The target was a DUF424 family protein from Thermoprotei, or possibly one domain of it.

Target sequence: MTNPLRCYYYPNIALSSTCIVVEERWCYVKVHRKGRDVLVAVCDEALLGREIQAGDLRLRVKEEFYGGVRVRVSEIASYLEEATIVNALGNDVVSELAKLIEVVMDAAVDIGGVLHVQLLLR

Starting nanobody, numbered sequentially along the chain: EVQLVESGGGLVQPGGSLRLSCTASGMTYDVYTMGWYRQAPGNQRELAATISSGGIIKYADSVKGRFTISRDKNTVYLQMNSLKPEDTAVYYCHLRIDVNGAFDLDYWGQGTQVTVSS

All structures and binding effects described here were computed, and none was measured.

## Round 1: T33V+S53N

With T33V in CDR1 and S53N in CDR2, the nanobody was predicted to bind more tightly and became the template. Neither position touched the target consistently before or after, so the effect was probably indirect and could not be assigned to either substitution.

Elsewhere, binder Asp98 gained a salt bridge to target Lys62, binder Ala102 formed a backbone hydrogen bond with that lysine, and binder Arg96 came near target Arg60. In exchange, Asp98 lost a backbone hydrogen bond to target Gln118, and binder Tyr29 stopped packing against target Val109 and His116.

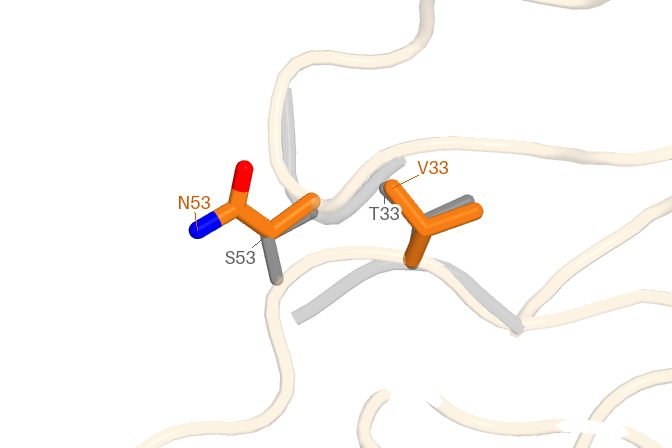
T33V+S53N, with the old binder laid onto the new pose and old side chains gray, new ones orange and target residues blue, though none is near enough to appear here. These views use one predicted model apiece and draw its polar contacts as dashes; only those that persist from model to model count as bonds in the text.

## Round 2: F103Q

F103Q, in CDR3, was predicted to impair binding severely. The phenylalanine had rested against Leu59, Leu89, Ile111 and His116, a largely hydrophobic patch on the target's strands, and the variant could not be placed reliably. A flexible, polar glutamine would presumably cover that patch poorly and be costly to bury there. The template kept Phe103.

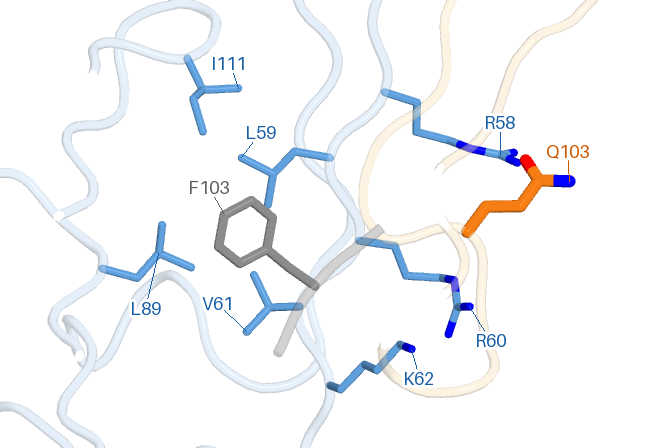
F103Q laid onto the earlier pose, with target Leu59, Val61, Leu89 and Ile111 among the residues drawn.

## Round 3: N100P+D104H

The CDR3 pair N100P+D104H gave a far poorer predicted binder, with no dependable binding geometry. Asn100 had only grazed target Phe65 and Gln118, whereas Asp104 had made a salt bridge to target Lys62 and a backbone hydrogen bond with target Arg60. Histidine removed the negative charge and proline restricted the loop, and either could have been responsible.

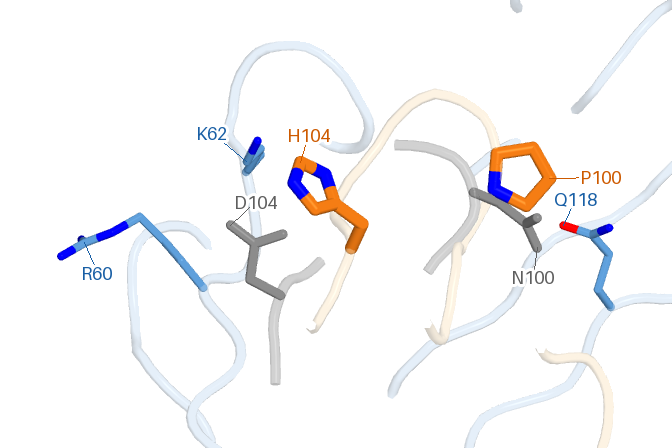
N100P+D104H, shown with target Arg60, Lys62 and Gln118.

## Round 4: Y29W

Y29W, in CDR1, was expected to reduce affinity sharply. Tyr29 made only slight contact with target His116 in this template, yet the tryptophan variant had no well-defined position on the target. The larger ring may have fitted badly, or the hydroxyl may have mattered, but so light a contact did not explain so large a loss.

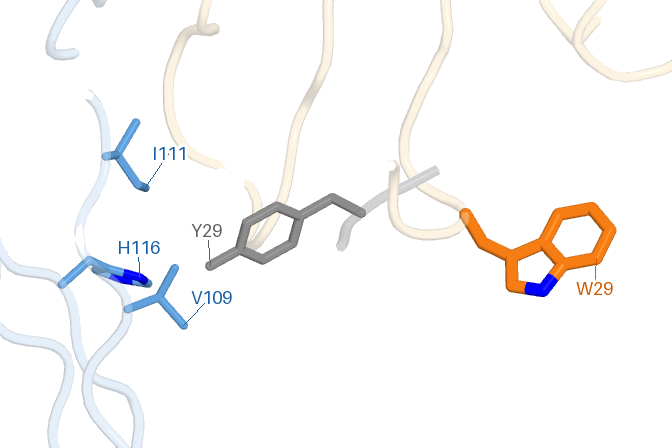
Y29W laid onto the earlier pose, beside target Val109, Ile111 and His116.

## Round 5: D104V

The CDR3 substitution D104V was predicted to be very damaging, and the complex could no longer be modelled with confidence. Valine could in principle have kept the backbone hydrogen bond to target Arg60, but not the salt bridge to target Lys62. Together with the histidine variant of round 3, this suggested that the basic target strand favored a carboxylate here.

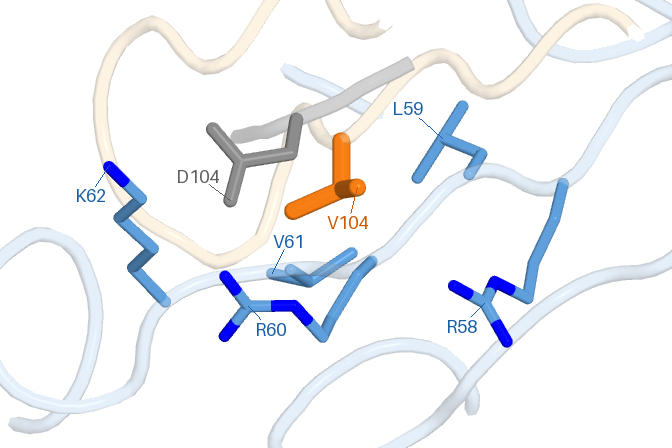
D104V laid onto the earlier pose, along target residues Arg58 to Lys62.

## Round 6: A102P

The variant carrying A102P in CDR3 was predicted to bind much more weakly. Ala102 had tucked its methyl group against the target's helical Phe65 and Tyr66 while pairing its backbone with target Lys62. Proline has no amide hydrogen to donate and adds a rigid ring, which probably disturbed this close approach. No reliable arrangement emerged for the variant.

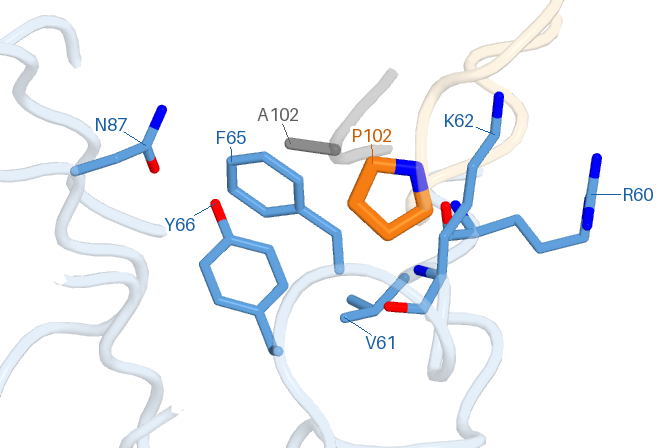
A102P laid onto the earlier pose, with target Lys62, Phe65 and Tyr66 among its neighbors.

## Round 7: Y107F

Y107F, at the end of CDR3, was predicted to impair binding greatly. Phenylalanine leaned on target Leu57 just as tyrosine had, but the nanobody shifted. Binder Asp98 and Ala102 lost their bonds to target Lys62, and binder Arg96 moved away from target Arg60. Binder Val99 instead packed against target His116 and made a backbone hydrogen bond to target Asn87.

The hydroxyl may have helped hold the template's arrangement, although it had no evident partner on the target.

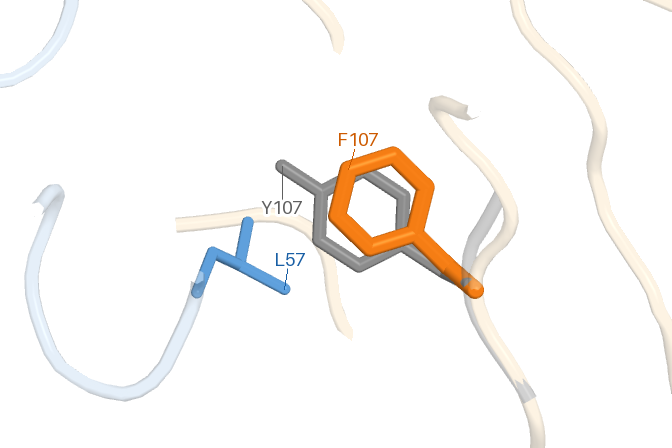
Y107F and target Leu57, with the old binder laid onto the new pose.

## Round 8: R96G

A much poorer predicted binder resulted from R96G, at the start of CDR3. Arg96 had sat near target Arg60, so relief of charge repulsion might have helped, yet the variant found no convincing placement. The contacts did not account for this. Possibly the arginine supported the loop, or glycine made its base too flexible.

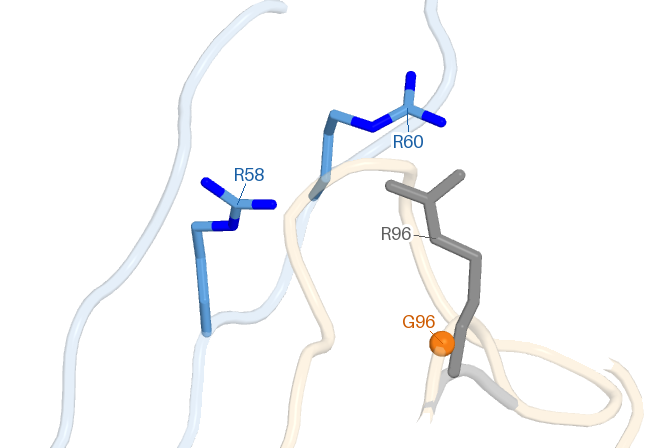
R96G laid onto the earlier pose, near target Arg58 and Arg60.

## Round 9: L105E

L105E, in CDR3, was expected to reduce affinity drastically. The leucine had nestled among target Leu57, Leu59 and Ile111, and with glutamate the binding geometry became uncertain. Although the target strand carried several basic residues, this position faced its hydrophobic side chains, where a carboxylate would probably lose its water without finding a partner.

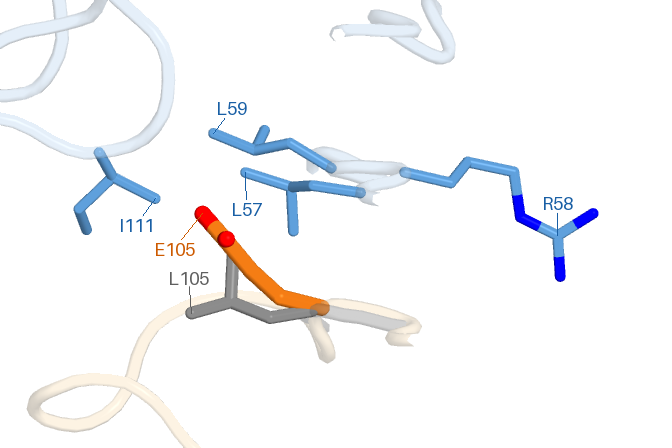
L105E laid onto the earlier pose, with target Leu57, Arg58, Leu59 and Ile111.

## Round 10: Y107R

With Y107R in CDR3, the nanobody was predicted to bind far more weakly and could not be positioned with any certainty. The tyrosine ring had lain against target Leu57. Arginine offered a poorer surface for that leucine and brought positive charge toward an already basic strand, either of which may have counted against it.

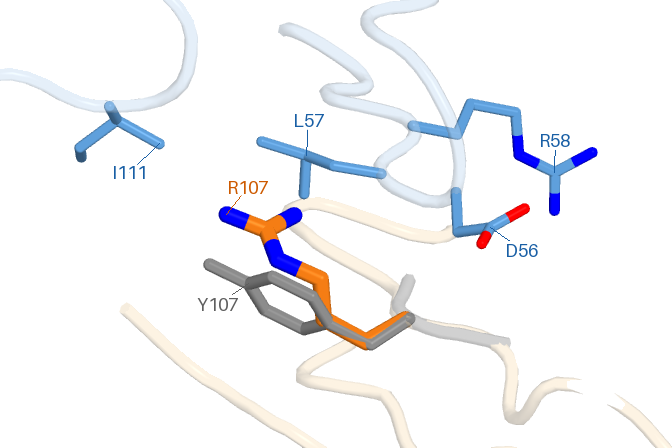
Y107R laid onto the earlier pose, with target Asp56, Leu57, Arg58 and Ile111.

## Round 11: Y29P+A102G

Combining Y29P in CDR1 with A102G in CDR3 was predicted to be highly damaging, and no trustworthy complex was obtained. Proline replaced a ring that had brushed target His116. Glycine removed the methyl group facing target Phe65 and Tyr66 and may have loosened the backbone paired with target Lys62. The two effects could not be separated.

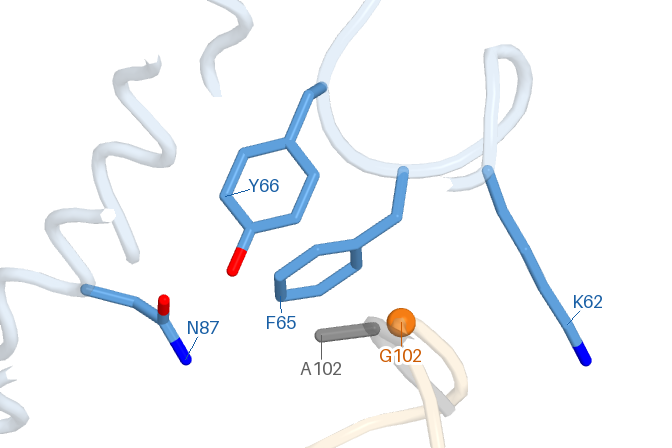
A102G, shown with target Lys62, Phe65, Tyr66 and Asn87.

## Round 12: G101P+Y107F

G101P+Y107F, both in CDR3, made the nanobody a far poorer predicted binder whose placement was unresolved. Gly101 had lightly touched target Lys62 and Phe65, and Tyr107 had covered target Leu57. Proline might have strained the loop, but Y107F alone had already caused a large predicted loss, so this round said little about position 101.

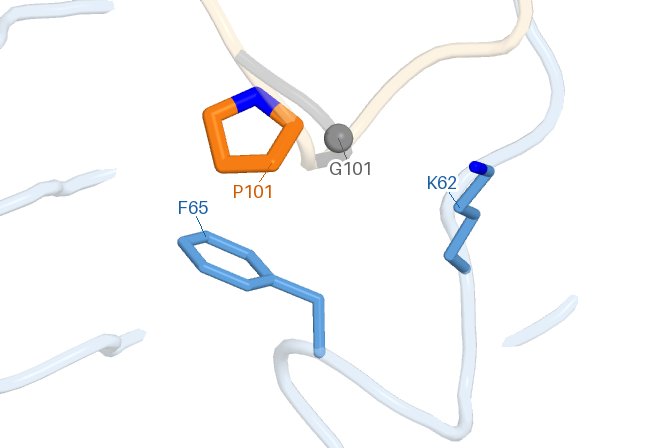
G101P, shown with target Lys62 and Phe65.

## Round 13: V99Q

The CDR3 substitution V99Q was predicted to impair binding heavily, leaving no credible model of the complex. Val99 had made only glancing contact with target His116, too little to explain the result. Its branched, hydrophobic side chain may have helped shape the loop in a way that glutamine could not.

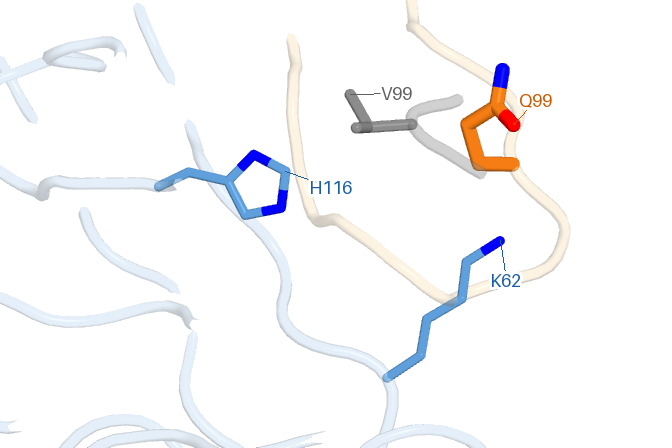
V99Q laid onto the earlier pose, near target Lys62 and His116.

## Round 14: Y32D

Y32D, in CDR1, was expected to enhance affinity, and this variant became the template, retaining T33V+S53N. Neither tyrosine nor aspartate made a persistent contact with the target, so the interface offered no direct explanation. The added negative charge may have complemented the basic target strand from a distance, or the substitution may have changed how the binder's loops settled.

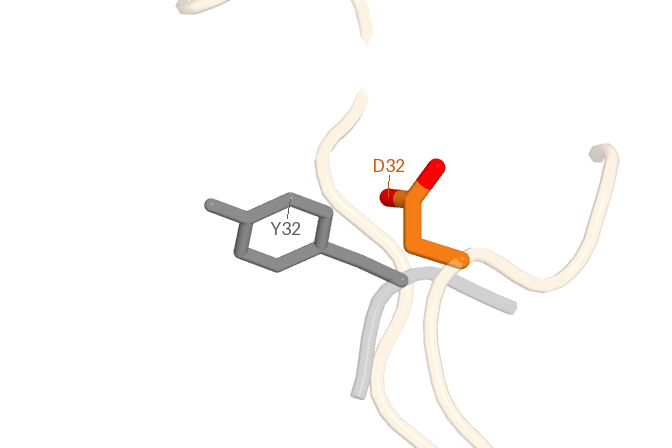
Y32D, with no target residue close enough to be drawn.

## Round 15: Y107W

In CDR3 of the new template, Y107W was predicted to be tolerated, with essentially no change in binding. Tryptophan packed against target Leu57 as tyrosine had. Both combine an aromatic ring with a hydrogen-bond donor, whereas phenylalanine and arginine each offer only one of these, which might explain the pattern, although those two were tried on the earlier template. Tyr107 was kept.

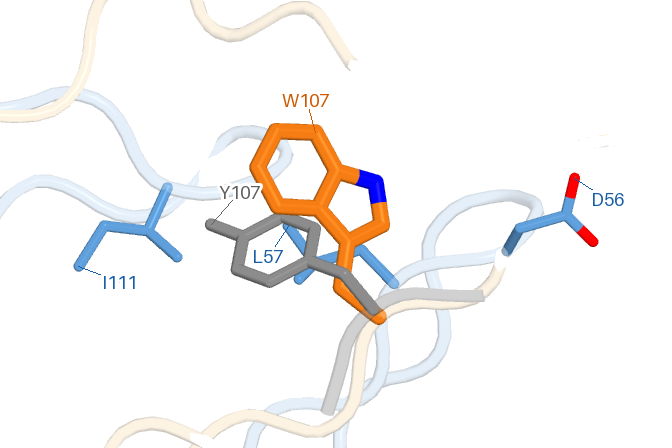
Y107W, shown with target Asp56, Leu57 and Ile111.

## Round 16: Y29S

The CDR1 variant Y29S was predicted to bind more weakly. In this template Tyr29 packed against target Ile111 and hydrogen-bonded to target His116, while serine made no lasting contact. Serine kept a hydroxyl but was presumably too short to deliver it. Taken with the tryptophan and proline variants, this suggested a preference for tyrosine's particular reach and shape.

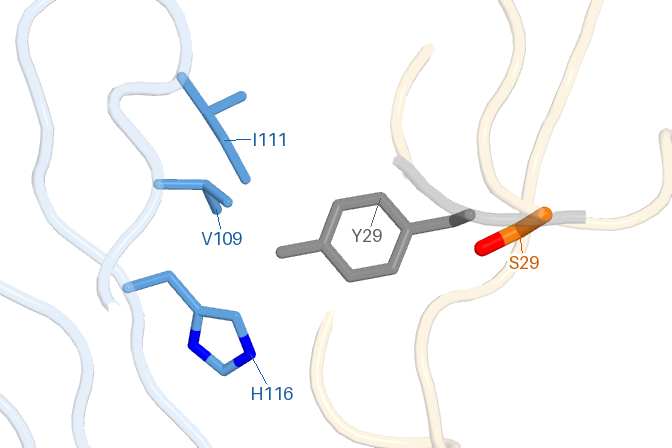
Y29S, shown with target Val109, Ile111 and His116.

## Round 17: L105F

L105F, in CDR3, yielded a poorer predicted binder. Phenylalanine still contacted target Leu57, Leu59 and Ile111, and binder Phe103 gained contact with target Val61. However, binder Asp106 lost its salt bridge and backbone hydrogen bond to target Arg58, and the binder's framework Trp108 lost its backbone hydrogen bond to target Asp56. The bulkier ring probably pried this end of the loop away from the target.

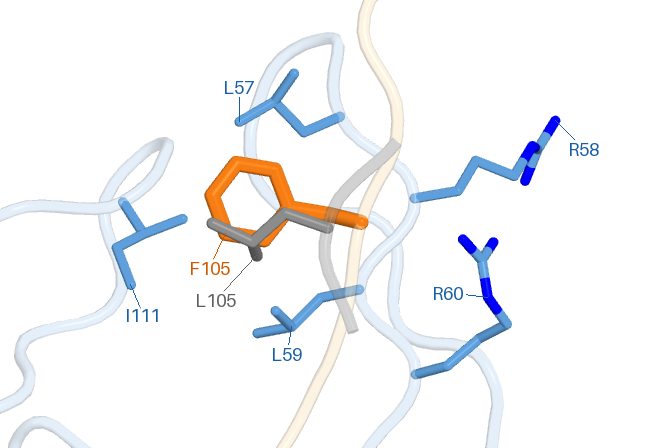
L105F, shown with target residues Leu57 to Arg60 and Ile111.

## Round 18: G101T+D106N

The CDR3 pair G101T+D106N was expected to reduce affinity substantially. Thr101 packed against target Phe65, which glycine had only skimmed. Asn106 lost the aspartate's salt bridge and backbone hydrogen bond to target Arg58 and merely grazed target Arg60.

Binder Asn100 and Asp104 gained contacts with target Lys62, and binder Phe103 with target Val61, but binder Tyr29 and Phe103 lost their hold on target His116. The missing charge was a plausible cause, though threonine could also have reshaped the loop.

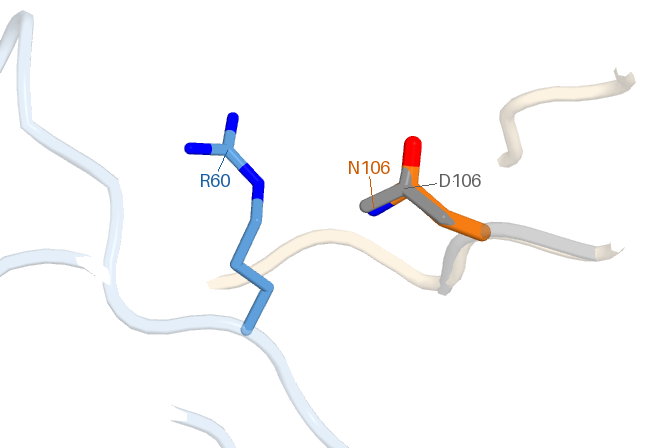
D106N and target Arg60, with the old binder laid onto the new pose.

## The resulting design

The best design was the round 14 template, carrying Y32D+T33V+S53N. It was predicted to bind far more tightly than the starting nanobody, and its interface was modelled with moderate confidence.

Final sequence: EVQLVESGGGLVQPGGSLRLSCTASGMTYDVDVMGWYRQAPGNQRELAATISNGGIIKYADSVKGRFTISRDKNTVYLQMNSLKPEDTAVYYCHLRIDVNGAFDLDYWGQGTQVTVSS

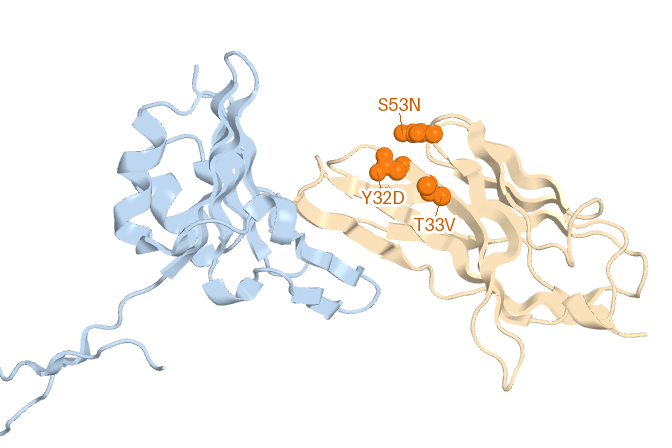
The whole final complex, with the target pale blue, the binder pale orange and side chains that differ from the start as orange spheres.

## What this target wants

The predictions favored a CDR3 running alongside the target strand, with binder Ala102, Asp104, Asp106 and the adjoining Trp108 pairing their backbones with target Lys62, Arg60, Arg58 and Asp56, respectively. Acidic side chains at binder positions 98, 104 and 106 matched the strand's positive charges, although only position 104 was varied alone.

Between these, the models preferred a hydrophobic fit: a small alanine at binder position 102 against target Phe65 and Tyr66, phenylalanine at 103 on the patch around target Leu59 and Leu89, and leucine at 105 against target Leu57, Leu59 and Ile111. Tyrosine or tryptophan suited position 107, over target Leu57, and tyrosine suited position 29, beside target Ile111 and His116.

The predictions disfavored polar or charged replacements at 103 and 105, extra bulk at 105, loss of the charge at 104, phenylalanine or arginine at 107, and proline at 102. They also favored keeping Arg96 and Val99, despite their unpromising contacts. The predicted gains all came from CDR1 and CDR2 substitutions without steady target contact, made while CDR3 was left intact.